The target, a DUF86 domain-containing protein from Olsenella sp. YH-ols2217: MRRIEPEEAMVDAPGHCRRVAEMISRHAMDADSFLADYEYQYMLTMAVRQVIEQSSHFPTEFRAAHPEVPWSKLKRLRNDSAHDYVMLDNEWVWEVASGDVPAIARILEAELTARGVDIEAELRDSGFIQ

The starting design, a 94-residue minibinder: SLSPETLEEMRELFKELEKAMASLNAQMQALFAARRAADEEDDDDDEEAAAKGKKSDDDKDAEENDERLRRLSEAFLVIIPIYMSLKSILRANQ

Backbone model:
Amino acid sequence: MRRIEPEEAMVDAPGHCRRVAEMISRHAMDADSFLADYEYQYMLTMAVRQVIEQSSHFPTEFRAAHPEVPWSKLKRLRNDSAHDYVMLDNEWVWEVASGDVPAIARILEAELTARGVDIEAELRDSGFIQ
Amino acid sequence: SLSPETLEEMRELFKELEKAMASLNAQMQALFAARRAADEEDDDDDEEAAAKGKKSDDDKDAEENDERLRRLSEAFLVIIPIYMSLKSILRANQ
């Protein structure tokens, strides 16, 4: 896998975060339906893997500035993902997908906007939106 | 071109694949839950064991659980494409 630079990870992560949120919304997932349906578990895990991979490359200072995000849980999930397991810990996946990913998206988009990044243009260029 | 008898056999196979996937997933989730419980119980011991650089019985159990997760995951990966193909065929013949 090509090395991911910290700024590149921050720019790429919002698209993956939106994909997670879109998947939950499109299927009207809630905790009960997710934990009962292994197809939802497989799908959402695939989307979450991308967010946790990007987040592992975020600058140390950025992570330190946001202790409200459970970086240690994200690191554990990322380590599990690197083992190529087809499924991850579903209770953690749901918590991350439904709560932590939206929080990360808010923080990233605020930071990128403050840096003058046109997030919509980046998402369009990457194919996340039309 | 699929007979009603063949479709019924495919529906039965689909149910068996669903059962197998659910069983594999349940076993993986039990191993994840056990690992979470062990991590919560051994925070101080993990730090001391890492400082000494020796494996404990807990470390051997953790390695065994990771190997079991890998094996279950490999079985799951074999089943998924078959399941998806069968699901597509059955939907097209409803």

The site centres on the target's Tyr85–Asp89 loop, flanked by a helical patch around target Tyr38 and the charged target residues Arg76 and Asp80. The binder meets it with helices 1 and 3. All structures and binding effects here are computed, not measured. Below, residues belong to the binder unless marked as the target's.

## Round 1: Along helix 3

What does L77M/I80T do? It is predicted to be harmless, and the starting design remains the baseline, the best so far. Methionine rests against target Val86 as leucine does, while Thr80 gives up only glancing contacts with target Tyr42 and Val86.

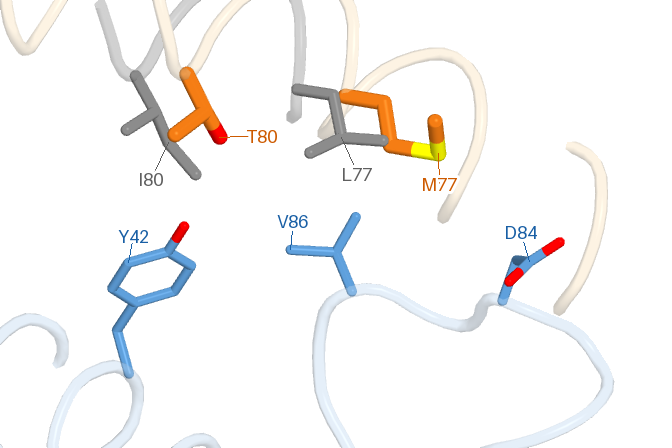
L77M/I80T near target Tyr42, Asp84 and Val86, with old side chains gray, new ones orange and target residues blue. Each close-up shows one of several predicted models, with close polar atoms joined by dashes; the description keeps to bonds found in a majority of the models.

## Round 2: A shorter acid

How does E18D/R70Q fare? It comes out ahead in the prediction and becomes the baseline. Glu18 has no lasting contact, whereas Asp18 touches and hydrogen-bonds to target Tyr38, despite the like charge of target Glu39 nearby. Position 70 still only grazes the target, so Asp18 is the likelier contributor.

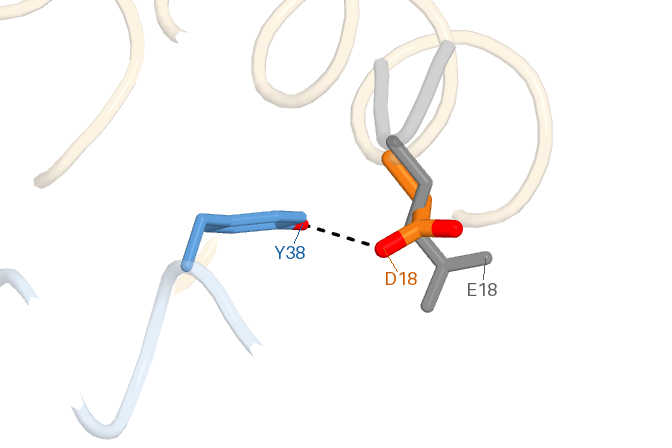
E18D beside target Tyr38.

## Round 3: Along helix 1

What follows from M21V/A22Y/Q29S? The modelled interaction gets far weaker, so the baseline stays. The variant cannot be placed reliably. In the baseline, Met21 and Ala22 touch target Tyr38, and Gln29 hydrogen-bonds to the backbone of target Leu88 and Asn90, which serine may be too short to reach.

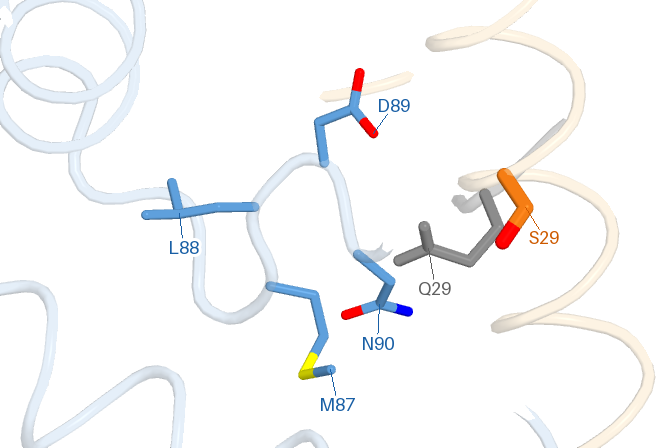
Q29S beside target Met87, Leu88, Asp89 and Asn90.

## Round 4: Proline, tyrosines and an acid

And K19P/F32Y/F76Y/L77E? The set is predicted to be harmful and is dropped. Tyr32 adds a hydrogen bond to the backbone of target Met87, and positions 76 and 77 keep their loop contacts. However, Asp18 and Asn25 lose hydrogen bonds to target Tyr38 and Gln41, perhaps because proline distorts helix 1.

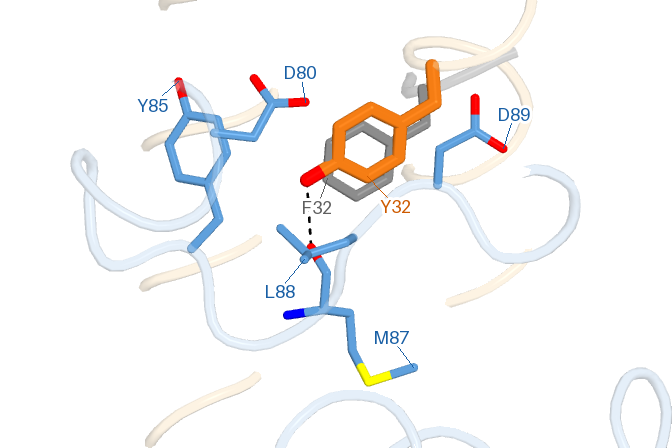
F32Y among target Tyr85, Met87, Leu88 and Asp89.

## Round 5: Two aspartates

Where does A22D/L77D land? It comes out behind in the prediction and is not kept. Asp22 adds hydrogen bonds to target Tyr38, but Asp18, Asn25 and Gln29 each lose a bond. Asp77 also replaces leucine with a charge against nonpolar target Val86, plausibly a poor match.

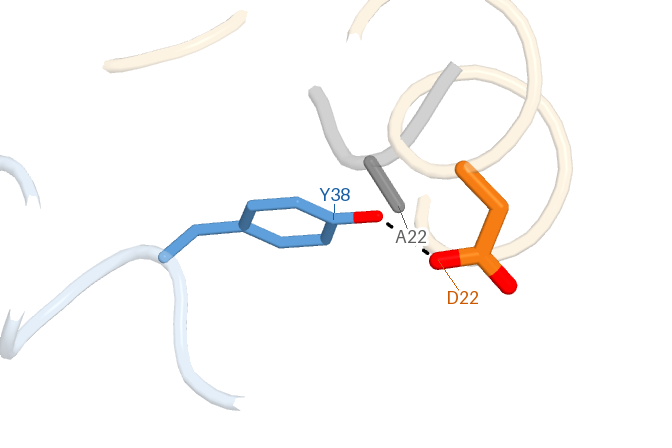
A22D beside target Tyr38.

## Round 6: Branching, hydroxyl and amide

What does M21I/F32Y/R35Q bring? It is predicted to be very harmful, and the baseline holds. Ile21 still touches target Tyr38, and Tyr32 bonds to the loop backbone. Gln35, though, loses arginine's salt bridge to target Asp80, a likely cost, and neighbouring Arg36 stops packing against target Asp89.

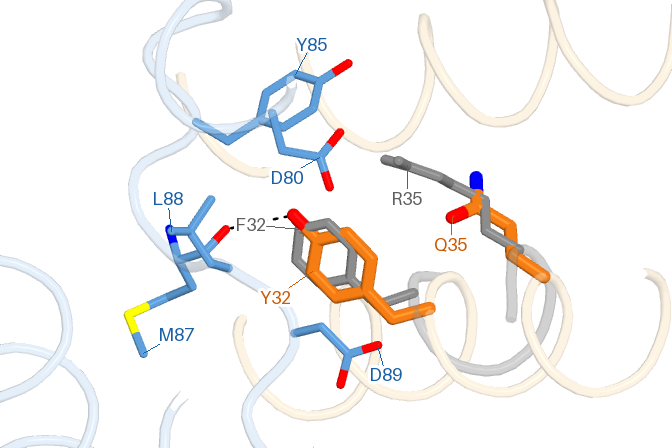
F32Y/R35Q near target Asp80, Met87 and Asp89.

## Round 7: Leucine to aspartate

What about L69D alone? The modelled interaction gets much weaker, leaving no trustworthy placement, and leucine stays. Leu69 lies against target Tyr85, and a small, charged side chain probably cannot replace that nonpolar cover for the ring.

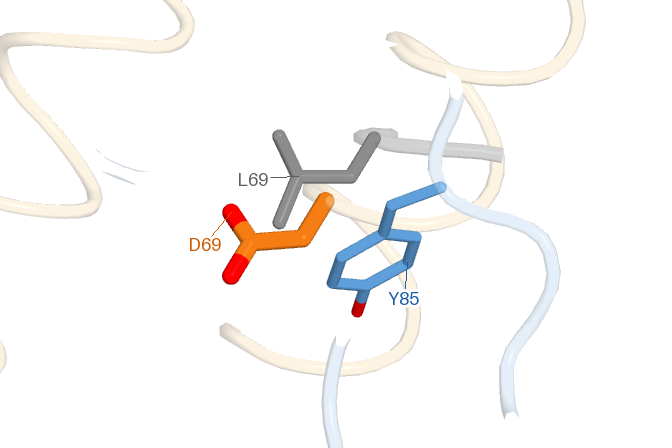
L69D beside target Tyr85.

## Round 8: One hydroxyl

What does F32Y do by itself? It is predicted to be harmless, leaving the baseline unchanged. The residue gains a hydrogen bond to the backbone of target Met87 but loses its packing against target Tyr85, apparently an even trade.

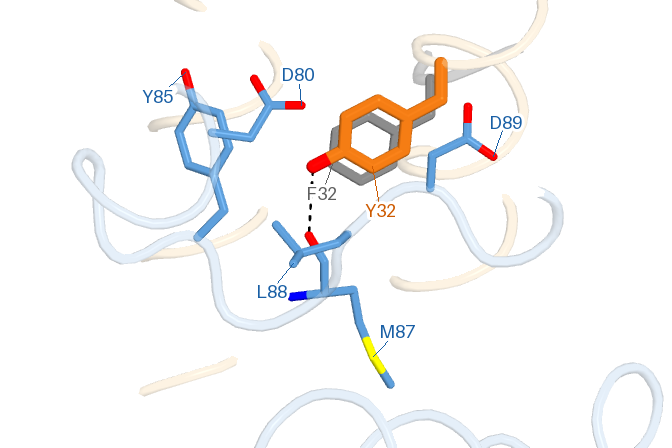
F32Y near target Asp80, Tyr85 and Met87.

## Round 9: Changing sizes

How does A22Y/R36F/L77G/I80V compare? It comes out behind in the prediction and is set aside. Phe36 still touches target Asp89 and Trp92 but cannot form arginine's salt bridge with the former. Gly77 nearly loses target Val86, while positions 22 and 80 keep their partners. Either loss could matter.

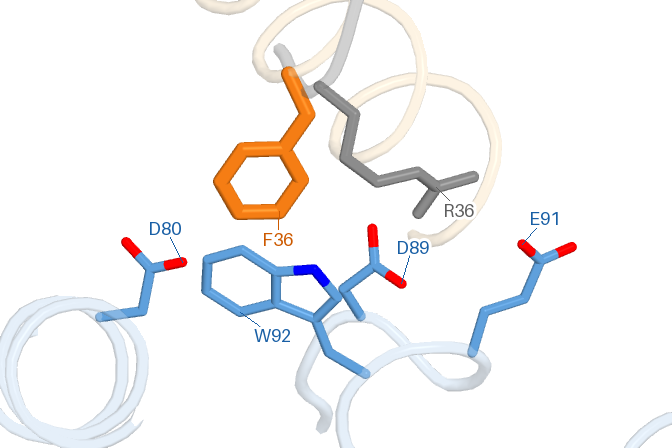
R36F near target Asp89, Glu91 and Trp92.

## Round 10: On helix 2

Does A49E matter? The modelled interaction is essentially unchanged, and the swap is not adopted. Neither alanine nor glutamate makes lasting contact with the target from here.

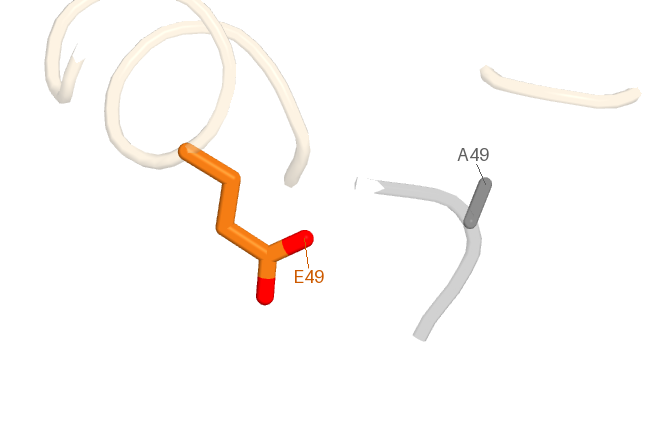
A49E, with the old binder laid onto the new pose and no target residue close enough to draw.

## Round 11: Both contact helices

What happens with M21I/F32Y/D66S/M84F? The set is predicted to be helpful and becomes the baseline. Phe84 reaches target Tyr42, where methionine has no stable contact, and Ser66 turns a glancing touch on target Tyr85 into a backbone hydrogen bond. Both may contribute, though neither is tested alone. Ile21 and Tyr32 behave as in round 6, which points to R35Q as that round's liability.

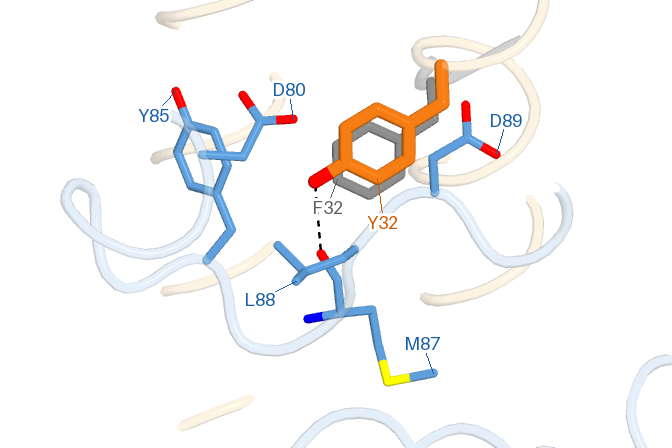
F32Y beside target Tyr85, Met87, Leu88 and Asp89.

## Round 12: Trimming near the loop

What is the effect of M28A/Y32F/A49E? The modelled interaction gets weaker, so the baseline stands. Ala28 loses methionine's contact with target Met87, Phe32 loses its hydrogen bond, and Asp18 and Ala22 leave target Tyr38. Single swaps at 32 and 49 make little difference earlier, so M28A is the main suspect.

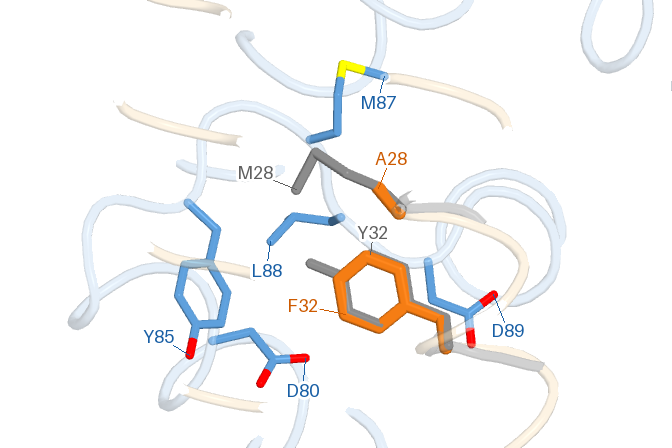
Y32F/M28A near target Tyr85, Met87 and Leu88.

## Round 13: Lysine to valine

How does K19V fare? It comes out ahead in the prediction and is carried forward. Neither residue steadily touches the target, so the contacts do not explain the gain.

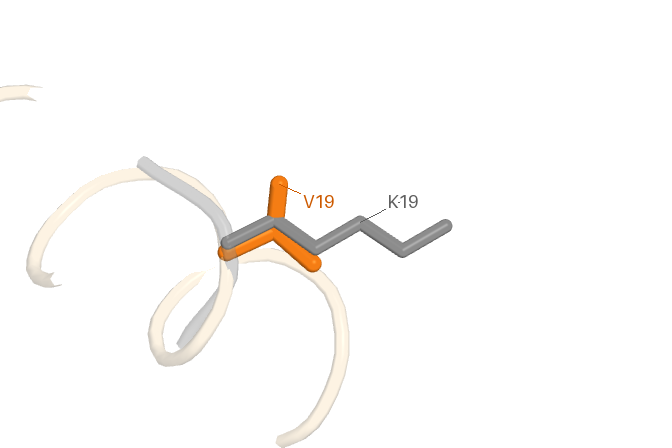
K19V, with no target residue close enough to draw.

## Round 14: The N-terminus

Does S1G change anything? It is predicted to be harmless, and the baseline keeps serine. This loop position makes no lasting target contact with either residue.

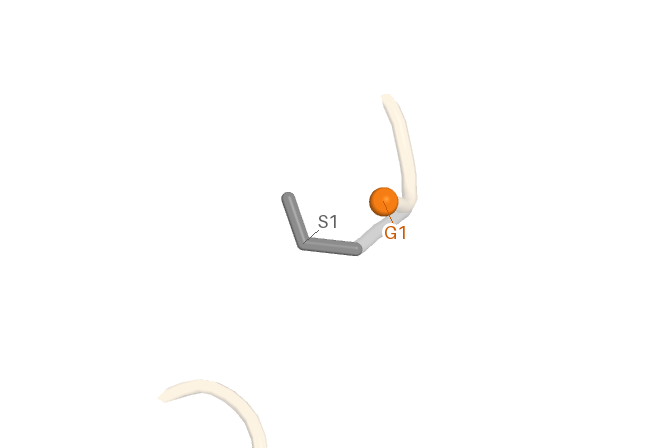
S1G, with no target residue within drawing range.

## Round 15: Positions 32 and 36

What comes of Y32F/R36A? It falls far behind in the prediction, lacks a dependable placement and is discarded. The swaps remove the hydroxyl at 32 and the arginine that pairs with target Asp89 and lies against target Glu91 and Trp92. Rounds 8 and 9 suggest the arginine is the larger loss.

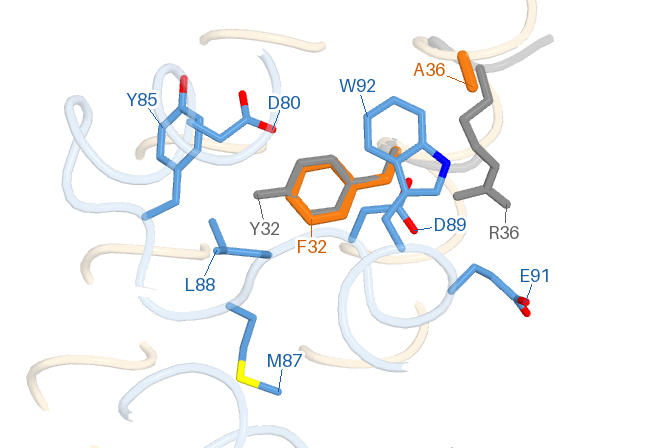
Y32F/R36A laid onto the earlier design's pose, near target Met87, Asp89, Glu91 and Trp92.

## Round 16: Positions 21, 22 and 65

What does I21L/A22I/N65D do? The modelled interaction gets stronger, and the swaps are kept. Positions 21 and 22 still touch target Tyr38, perhaps more snugly with the larger Ile22, while position 65 stays out of steady contact. Elsewhere, Asn25 gains packing against target Tyr38, as do Met28 and Ser73 against target Val86. No single swap can take the credit.

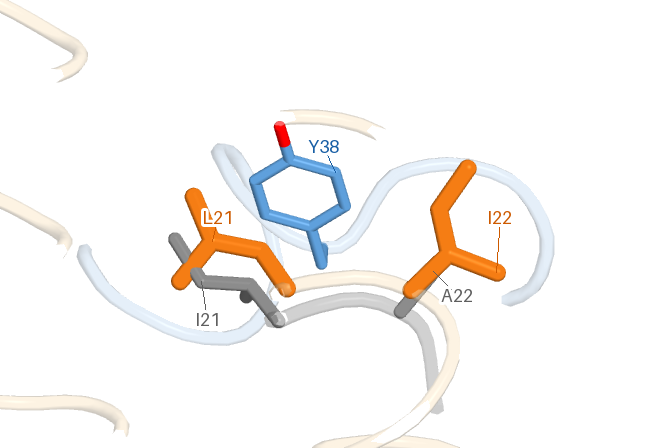
I21L/A22I beside target Tyr38.

## What this target wants

Round 16 gives the best design, far ahead of the start in the prediction: SLSPETLEEMRELFKELDVALISLNAQMQALYAARRAADEEDDDDDEEAAAKGKKSDDDKDAEEDSERLQRLSEAFLVIIPIYFSLKSILRANQ

It carries E18D/K19V/M21L/A22I/F32Y/N65D/D66S/R70Q/M84F.

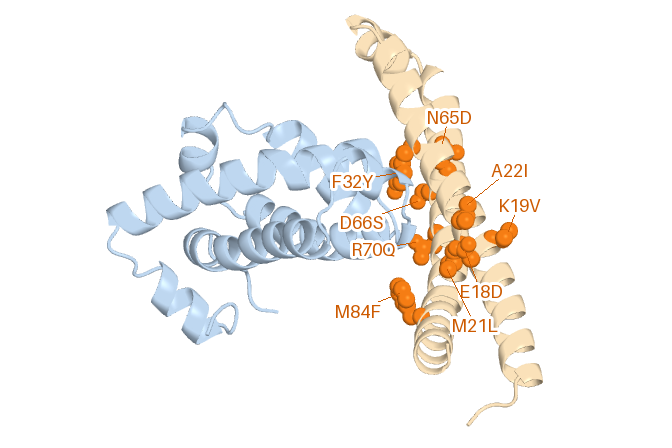
The final complex, with the target pale blue, the binder pale orange and side chains that differ from the start as orange spheres.

The predictions favor nonpolar cover for the target's Tyr85, Val86 and Met87, supplied by Met28, Leu69, Phe76 and Leu77, with either phenylalanine or tyrosine at 32. Leu69 has the most direct evidence. Gln29 and Ser73 add hydrogen bonds to the target's backbone, and Arg35 and Arg36 pair with target Asp80 and Asp89.

Around target Tyr38 and Tyr42, the favored designs combine a hydrogen-bonding Asp18, aliphatic side chains at 21 and 22, and an aromatic Phe84, although each arrives alongside other swaps.

The predictions argue against aspartate at 69 and, less directly, against acids at 77, proline within helix 1, shortening Met28 or Gln29, and replacing Arg35 or Arg36.